Biochemist: The target is Protein U from Myxococcus xanthus, or possibly one domain of it: ATATANLNVTANVGGACSIGSGAGGGTLNFGTYDPVVVNSALGVDLFGTGSLSVQCTLLSTAVITLGQGLYPAAGSTAAVPLRRMRNAASTDYLSYFLYMDVTRLIAWGNTSGTGLPFLGLGLPVPVQVYGTVPRGQNVPSGTYNDTVVATITF

The starting binder is a nanobody: AVQLQASGGGFVQPGGSLRLSCAASGFTSRFSIMGWFRQAPGKEREFVSSIDELQGTINYADSVKGRFTISRDNSKNTVYLQMNSLRAEDTATYYCAKMVNKGNNIWEVYWGQGTQVTVSS

Predicted structure:
Amino acid sequence: ATATANLNVTANVGGACSIGSGAGGGTLNFGTYDPVVVNSALGVDLFGTGSLSVQCTLLSTAVITLGQGLYPAAGSTAAVPLRRMRNAASTDYLSYFLYMDVTRLIAWGNTSGTGLPFLGLGLPVPVQVYGTVPRGQNVPSGTYNDTVVATITF
Amino acid sequence: AVQLQASGGGFVQPGGSLRLSCAASGFTSRFSIMGWFRQAPGKEREFVSSIDELQGTINYADSVKGRFTISRDNSKNTVYLQMNSLRAEDTATYYCAKMVNKGNNIWEVYWGQGTQVTVSS
Repeated sequence: ATATANLNVTANVGGACSIGSGAGGGTLNFGTYDPVVVNSALGVDLFGTGSLSVQCTLLSTAVITLGQGLYPAAGSTAAVPLRRMRNAASTDYLSYFLYMDVTRLIAWGNTSGTGLPFLGLGLPVPVQVYGTVPRGQNVPSGTYNDTVVATITF
Repeated sequence: AVQLQASGGGFVQPGGSLRLSCAASGFTSRFSIMGWFRQAPGKEREFVSSIDELQGTINYADSVKGRFTISRDNSKNTVYLQMNSLRAEDTATYYCAKMVNKGNNIWEVYWGQGTQVTVSS
């Protein structure tokens, strides 16, 4: 079994920045979530990393935001997304989080204040999306998917 | 006051090595990138390498990839640029920079004084 998250690529073009898929073709694949043993309530969280490719003119400024996904939980907002992947064969959901930092402390939102500040280096830069699927989710087997829109505003 | 002190430049033959260092003081922001730029006479300043600790990423210009290595000490206030397999086209003044996000998509770039690297046969 696998769990995946897809990123749509968009750009608001003023002529200074572009955004696209990074390594892995725009997919954050968490791999296998084991709700019984490894990722049970007494186990560990499941981590994954996705990548975007971002290029801005040298020293130009931008903010990269991530949408709430297709299946946000109740109470989800642009500033504080509550993202879920959905089972391909049912209406079951697997909650997950996206972070902008390697230590997974700063959630990645969809507002200017909750997005990733970005400074152009004049060349394509890999931008990492750090994901967590929390342990202790009792969900049926199957493939869980979501799509999150990445937007660069400059 | 914010200070960047770059050192380690010099003269070297092609194929040689140099190690640049940059000590930074007076900075408190978590959203910062440290890196190196260079400027040869008659050319614009160009990006060489950077460390972004928030993202956990390091970037290199294509012209230096595989030859230069950027690193950071445990205090996170000093970065190094190990330059190996130096070529004549690497001759430039090398500038250390700290790029600090001040919020609201405002960045400030602080530049060091520069250190000369000369690669000649």

How does it sit?

Structural biologist: The structures and binding changes here are all computed by a model, not measured. Numbering runs sequentially along each chain. In the binder's CDR2, Gln55 hydrogen-bonds to the backbone of target Met100 and Gln128, and through its own backbone to target Tyr130. In CDR3, Trp107 lies against target Thr61, Pro117, Phe118 and Leu119. CDR1's Phe31 meets target Met100 and Pro117, and framework Phe47 covers target Leu121 and Leu123.

Biochemist: Call the best design so far the parent. Does G56L/N105S/W107M reduce its affinity?

Structural biologist: Yes, predicted affinity falls sharply. In the parent, Gly56 grazes target Val102, while Asn105 and Trp107 hold the target strands around Thr61 and Phe118. The mutant has no reliable pose, so its contacts cannot show which change is responsible.

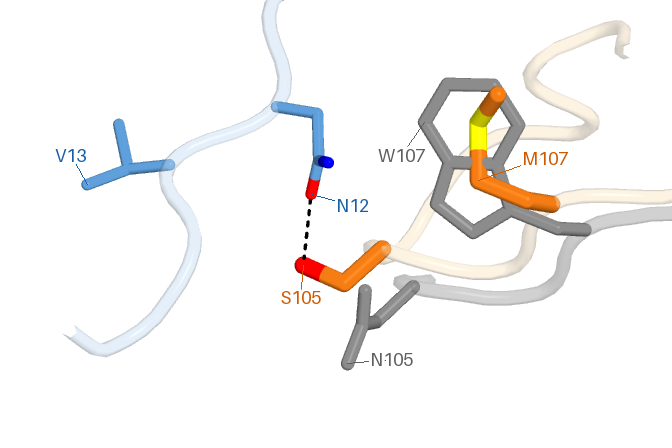
N105S/W107M near target Asn12 and Val13, with the parent overlaid on the new pose, old side chains gray, new ones orange and target residues blue. Dashes in these pictures mark polar contacts in a single prediction; the text goes by what most predictions agree on, which may be fewer bonds.

Biochemist: What's the likely effect of N105L/I106D/E108D, all in CDR3?

Structural biologist: Likely a gain in predicted binding, and this mutant becomes the parent. Leu105 gives up asparagine's hydrogen bonds but still rests on target Thr61, Ala62 and Val63, a largely nonpolar patch that may suit it. Binder positions 106 and 108 make no lasting contact before or after, though they could share the credit.

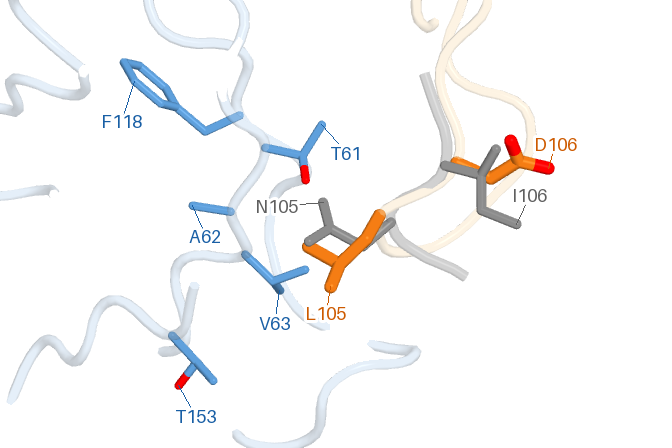
N105L/I106D with target Thr61, Ala62 and Val63.

Biochemist: Is F31L/Q55Y/N101F likely to strengthen binding?

Structural biologist: No, it is predicted to weaken it greatly, leaving no dependable pose. The parent's Phe31 and CDR3 Asn101 both touch target Pro117. Tyrosine probably cannot reproduce Gln55's bonds to the target backbone, but any of the changes could contribute.

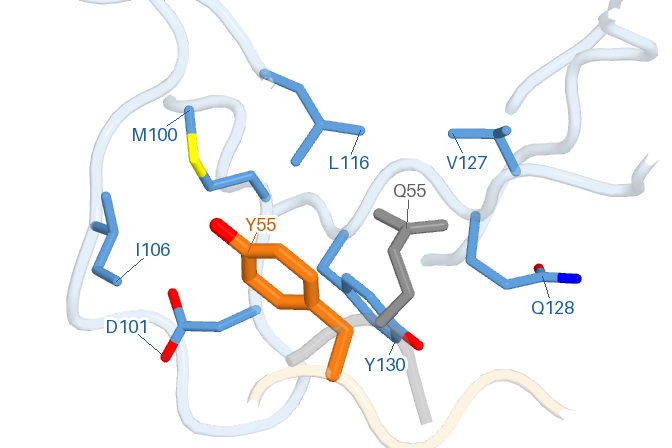
Q55Y with target Met100, Gln128 and Tyr130.

Biochemist: Does R30Y/T57S/N104Y reduce affinity?

Structural biologist: No, modelled affinity stays about level, and the parent stands. In CDR1, Tyr30 loses arginine's salt bridge to target Asp101, and in CDR2, Ser57 lets go of target Gln128. CDR3's Tyr104 settles against target Val63 and Ser112, perhaps compensating.

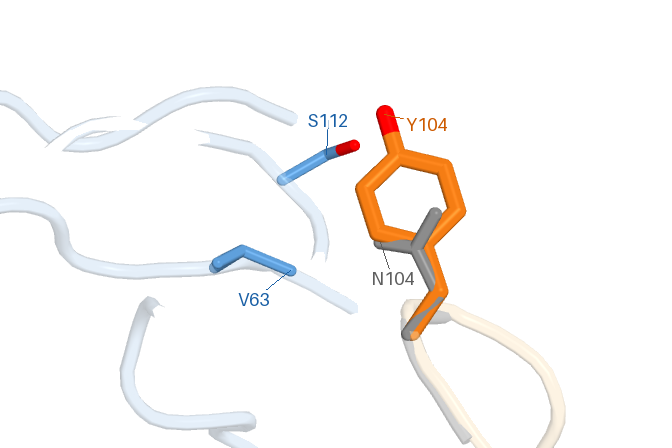
N104Y with target Val63 and Ser112.

Biochemist: What should I expect from S32N/K102R/N104G?

Structural biologist: A slight predicted gain, making this the new parent. Binder positions 32 and 102 still have no steady partner, and Gly104 only brushes the target near Val63 and Ser112, much as asparagine does. The contacts don't explain the gain.

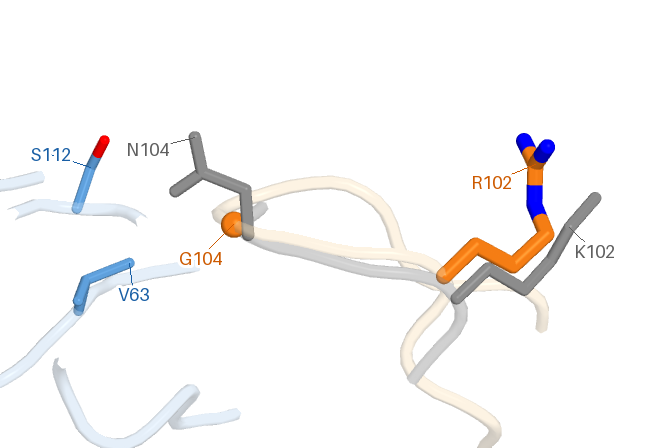
N104G/K102R with target Val63 and Ser112.

Biochemist: Is Q55L/N59I/G104L likely to strengthen binding?

Structural biologist: No, predicted binding is far weaker. Leu55 touches target Met100, Asp101 and Leu116, but glutamine's hydrogen bonds vanish, as does the backbone bond between binder Leu54 and target Val102. Ile59 in CDR2 adds target Leu123, and Leu104 meets target Ser112. That extra packing apparently cannot replace the polar network.

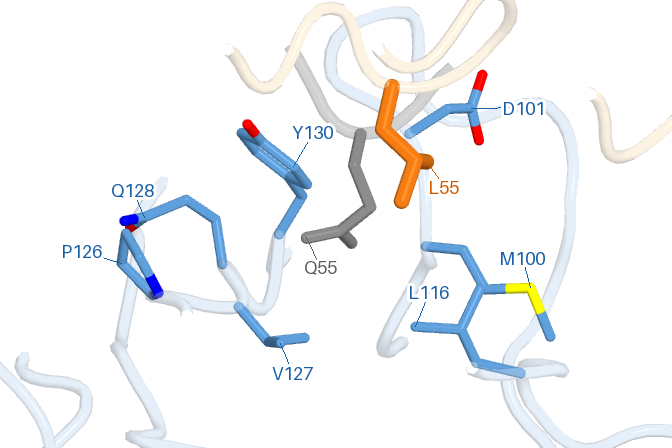
Q55L with target Met100, Asp101, Leu116 and Gln128.

Biochemist: Does R30W/F31W/G56Y lower affinity?

Structural biologist: No, the prediction hardly moves, so the parent stays. Contact with target Ile106 passes from binder position 30 to Trp31, which keeps phenylalanine's partners, and Tyr56 reaches target Val102. There seems to be room for larger rings, without a net reward.

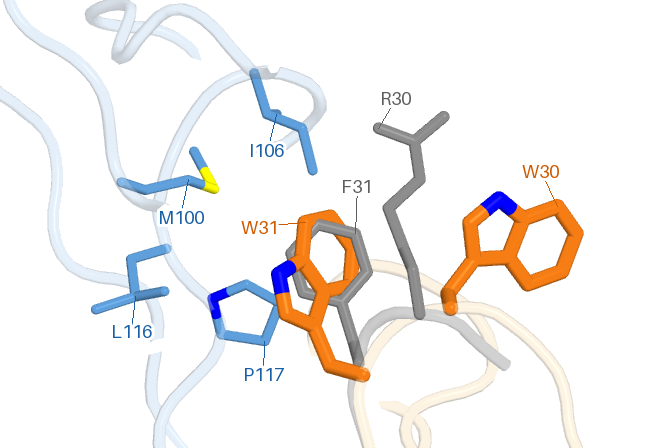
F31W/R30W with target Met100, Ile106 and Pro117.

Biochemist: What's the likely effect of Q55G/N101A/L105S?

Structural biologist: A large loss in computed binding, with no trustworthy pose. Glycine removes Gln55's hydrogen-bonding side chain, while the other changes shrink residues resting on target Pro117 and the Thr61 strand. Trimming both loops together plausibly leaves too little grip.

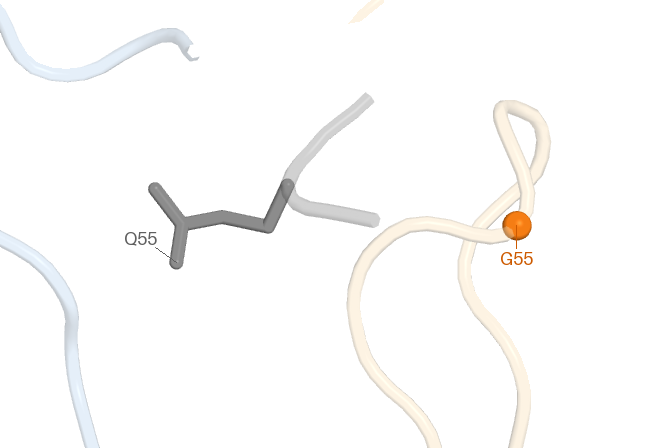
Q55G with the parent overlaid on the new pose and no target residue near enough to draw.

Biochemist: Would M99L/L105Y/W107S, in CDR3, strengthen binding?

Structural biologist: No, it is predicted to be neutral and isn't kept. Of tryptophan's partners, Ser107 retains only target Thr61. However, Leu99 extends methionine's contact with target Leu119 to Pro117 and Phe118, and Tyr105 shifts toward target Ser112 and Thr153. Binder Phe37 and Trp111 also pick up target Leu59, so neighbours may be covering for the missing ring.

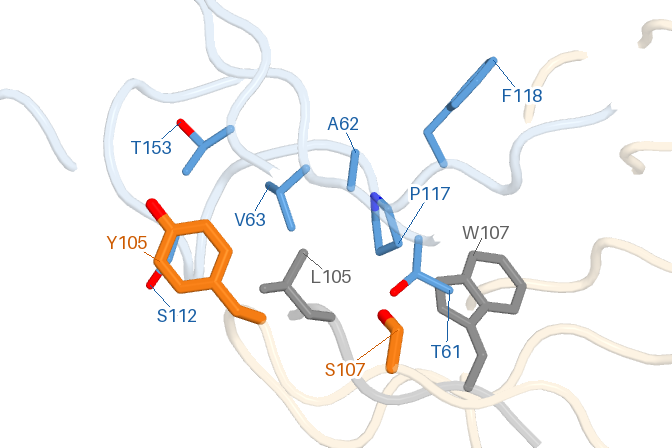
L105Y/W107S with target Thr61, Val63, Pro117 and Thr153.

Biochemist: Does R30L/F31M/L54A reduce affinity?

Structural biologist: No, expected affinity is about the same, and the parent remains. The changed residues lose packing against target Ile106, Met100 and Asp101. Ala54 keeps the backbone bond to target Val102, which may matter more than leucine's bulk.

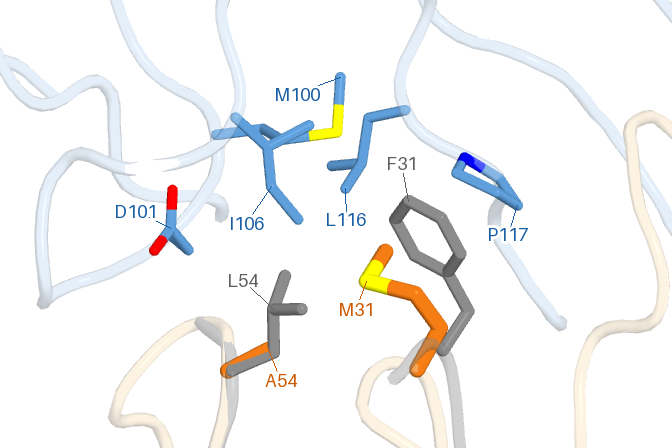
L54A/F31M with target Met100, Asp101 and Pro117.

Biochemist: What's the likely effect of E53N/N101D/L105R?

Structural biologist: A large predicted loss. In CDR2, Asn53 loses a faint contact with target Val102. Arg105 keeps leucine's partners and adds target Phe154, while binder Phe31 slips off target Met100. The binder's new Asp101 still lies against target Pro117, and a charge on that nonpolar ring may be costly, though this mutant doesn't isolate it.

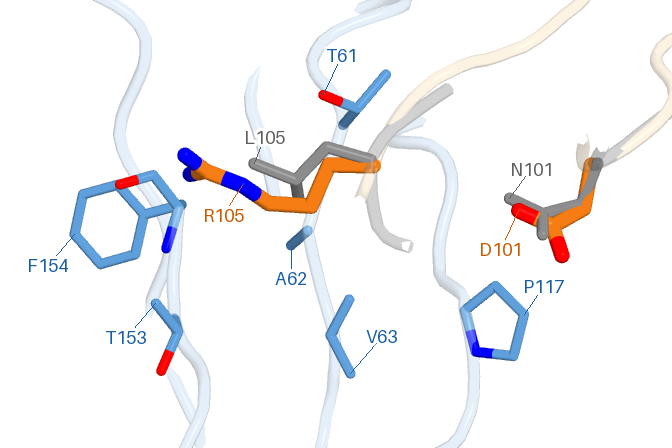
L105R/N101D with target Thr61, Pro117 and Phe154.

Biochemist: Is T57I/N59F/G104M likely to strengthen binding?

Structural biologist: No, modelled binding weakens. Ile57 presses closer to target Gln128, Phe59 adds target Leu123 and Pro126, and Met104 meets target Ser112 and Gly113. Yet binder Leu54 loses target Met100, and binder Gln55 loses target Val127. The added bulk may nudge CDR2 out of its seat.

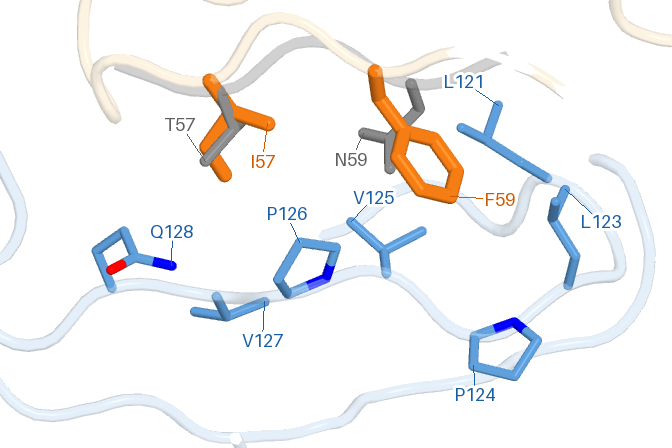
N59F/T57I with target Leu121, Leu123, Pro126 and Gln128.

Biochemist: Does E53M/G104Y/L105D cost affinity?

Structural biologist: No, it is predicted to leave it about as is, so the parent holds. Met53 skims target Val102 as glutamate does. Asp105 largely withdraws from the target's Thr61 strand, and binder Asn59 loses its packing. Tyr104 gains target Ser112 and Gly113, possibly offsetting this.

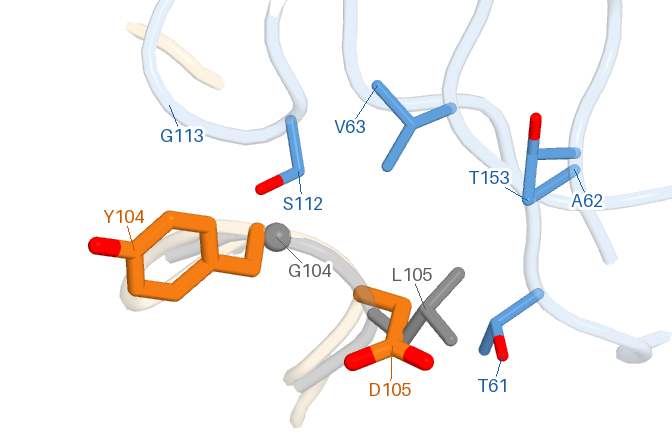
G104Y/L105D with target Thr61, Val63, Ser112 and Gly113.

Biochemist: What is N59V/M99F/L105P likely to do?

Structural biologist: Little to predicted binding, and it isn't carried forward. Val59 adds target Leu123, and Phe99 adds target Leu59. Pro105 trades leucine's packing for a backbone hydrogen bond to target Thr61, while binder Arg30 swaps target Ile106 for a salt bridge with target Asp101. Gains and losses seem to cancel.

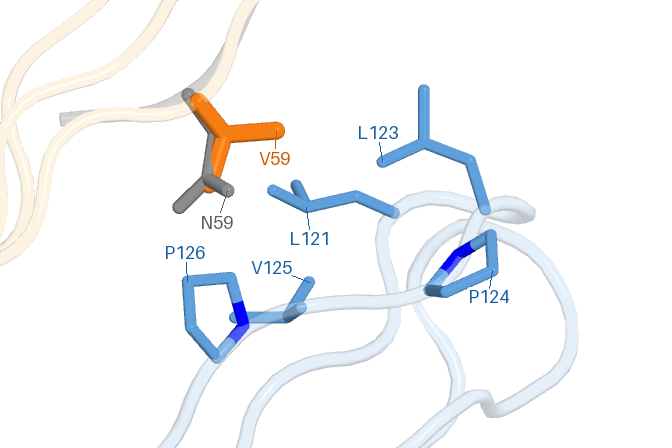
N59V with target Leu121, Leu123 and Val125.

Biochemist: Is L54A/G56D/I58T, in CDR2, likely to strengthen binding?

Structural biologist: Yes, predicted binding improves, and this becomes the parent. Ala54 sheds leucine's packing but keeps its backbone bond to target Val102, against which Asp56 now rests. Binder position 58 still makes no steady contact, and Phe31 gains target Leu116. The loop may fit more closely, but no single change can take the credit.

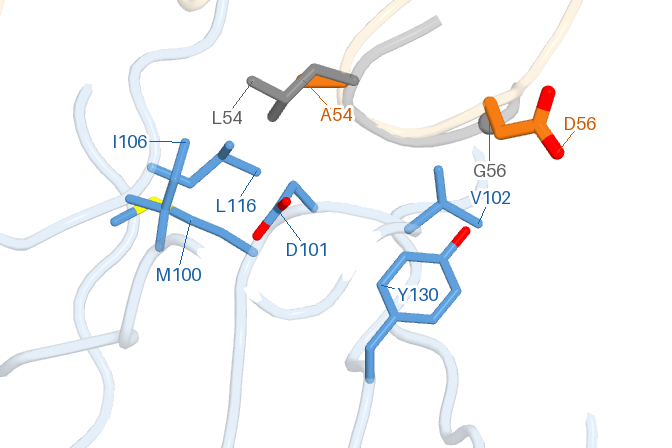
L54A/G56D with target Met100, Asp101 and Val102.

Biochemist: Which design ranks best overall?

Structural biologist: That last mutant, predicted to bind far better than the start. It carries S32N/L54A/G56D/I58T/K102R/N104G/N105L/I106D/E108D: AVQLQASGGGFVQPGGSLRLSCAASGFTSRFNIMGWFRQAPGKEREFVSSIDEAQDTTNYADSVKGRFTISRDNSKNTVYLQMNSLRAEDTATYYCAKMVNRGGLDWDVYWGQGTQVTVSS

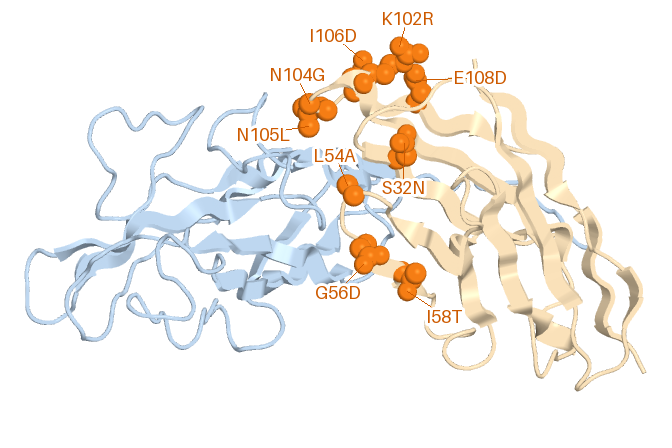
The final complex, with the target pale blue, the binder pale orange and side chains that differ from the start as orange spheres.

Biochemist: So what does this target want from a binder?

Structural biologist: The predictions favor glutamine at binder position 55, bonding to the target backbone, and neutral Asn101 against target Pro117. Every mutant replacing either fares far worse, though always alongside other changes. They also favor keeping position 54's backbone bond to target Val102, for which alanine suffices, with Asp56 nearby.

Around these, binder Phe31, Phe47, Met99, Leu105 and Trp107 cover the target's largely nonpolar surface. This packing is more negotiable: position 31 accepts other large hydrophobic residues, 105 tolerates varied side chains, and Trp107 can go when neighbours fill in. The predictions argue against stripping contacts from several positions together, placing a charge at 101, or crowding 57 and 59 with bulky residues merely to add contact.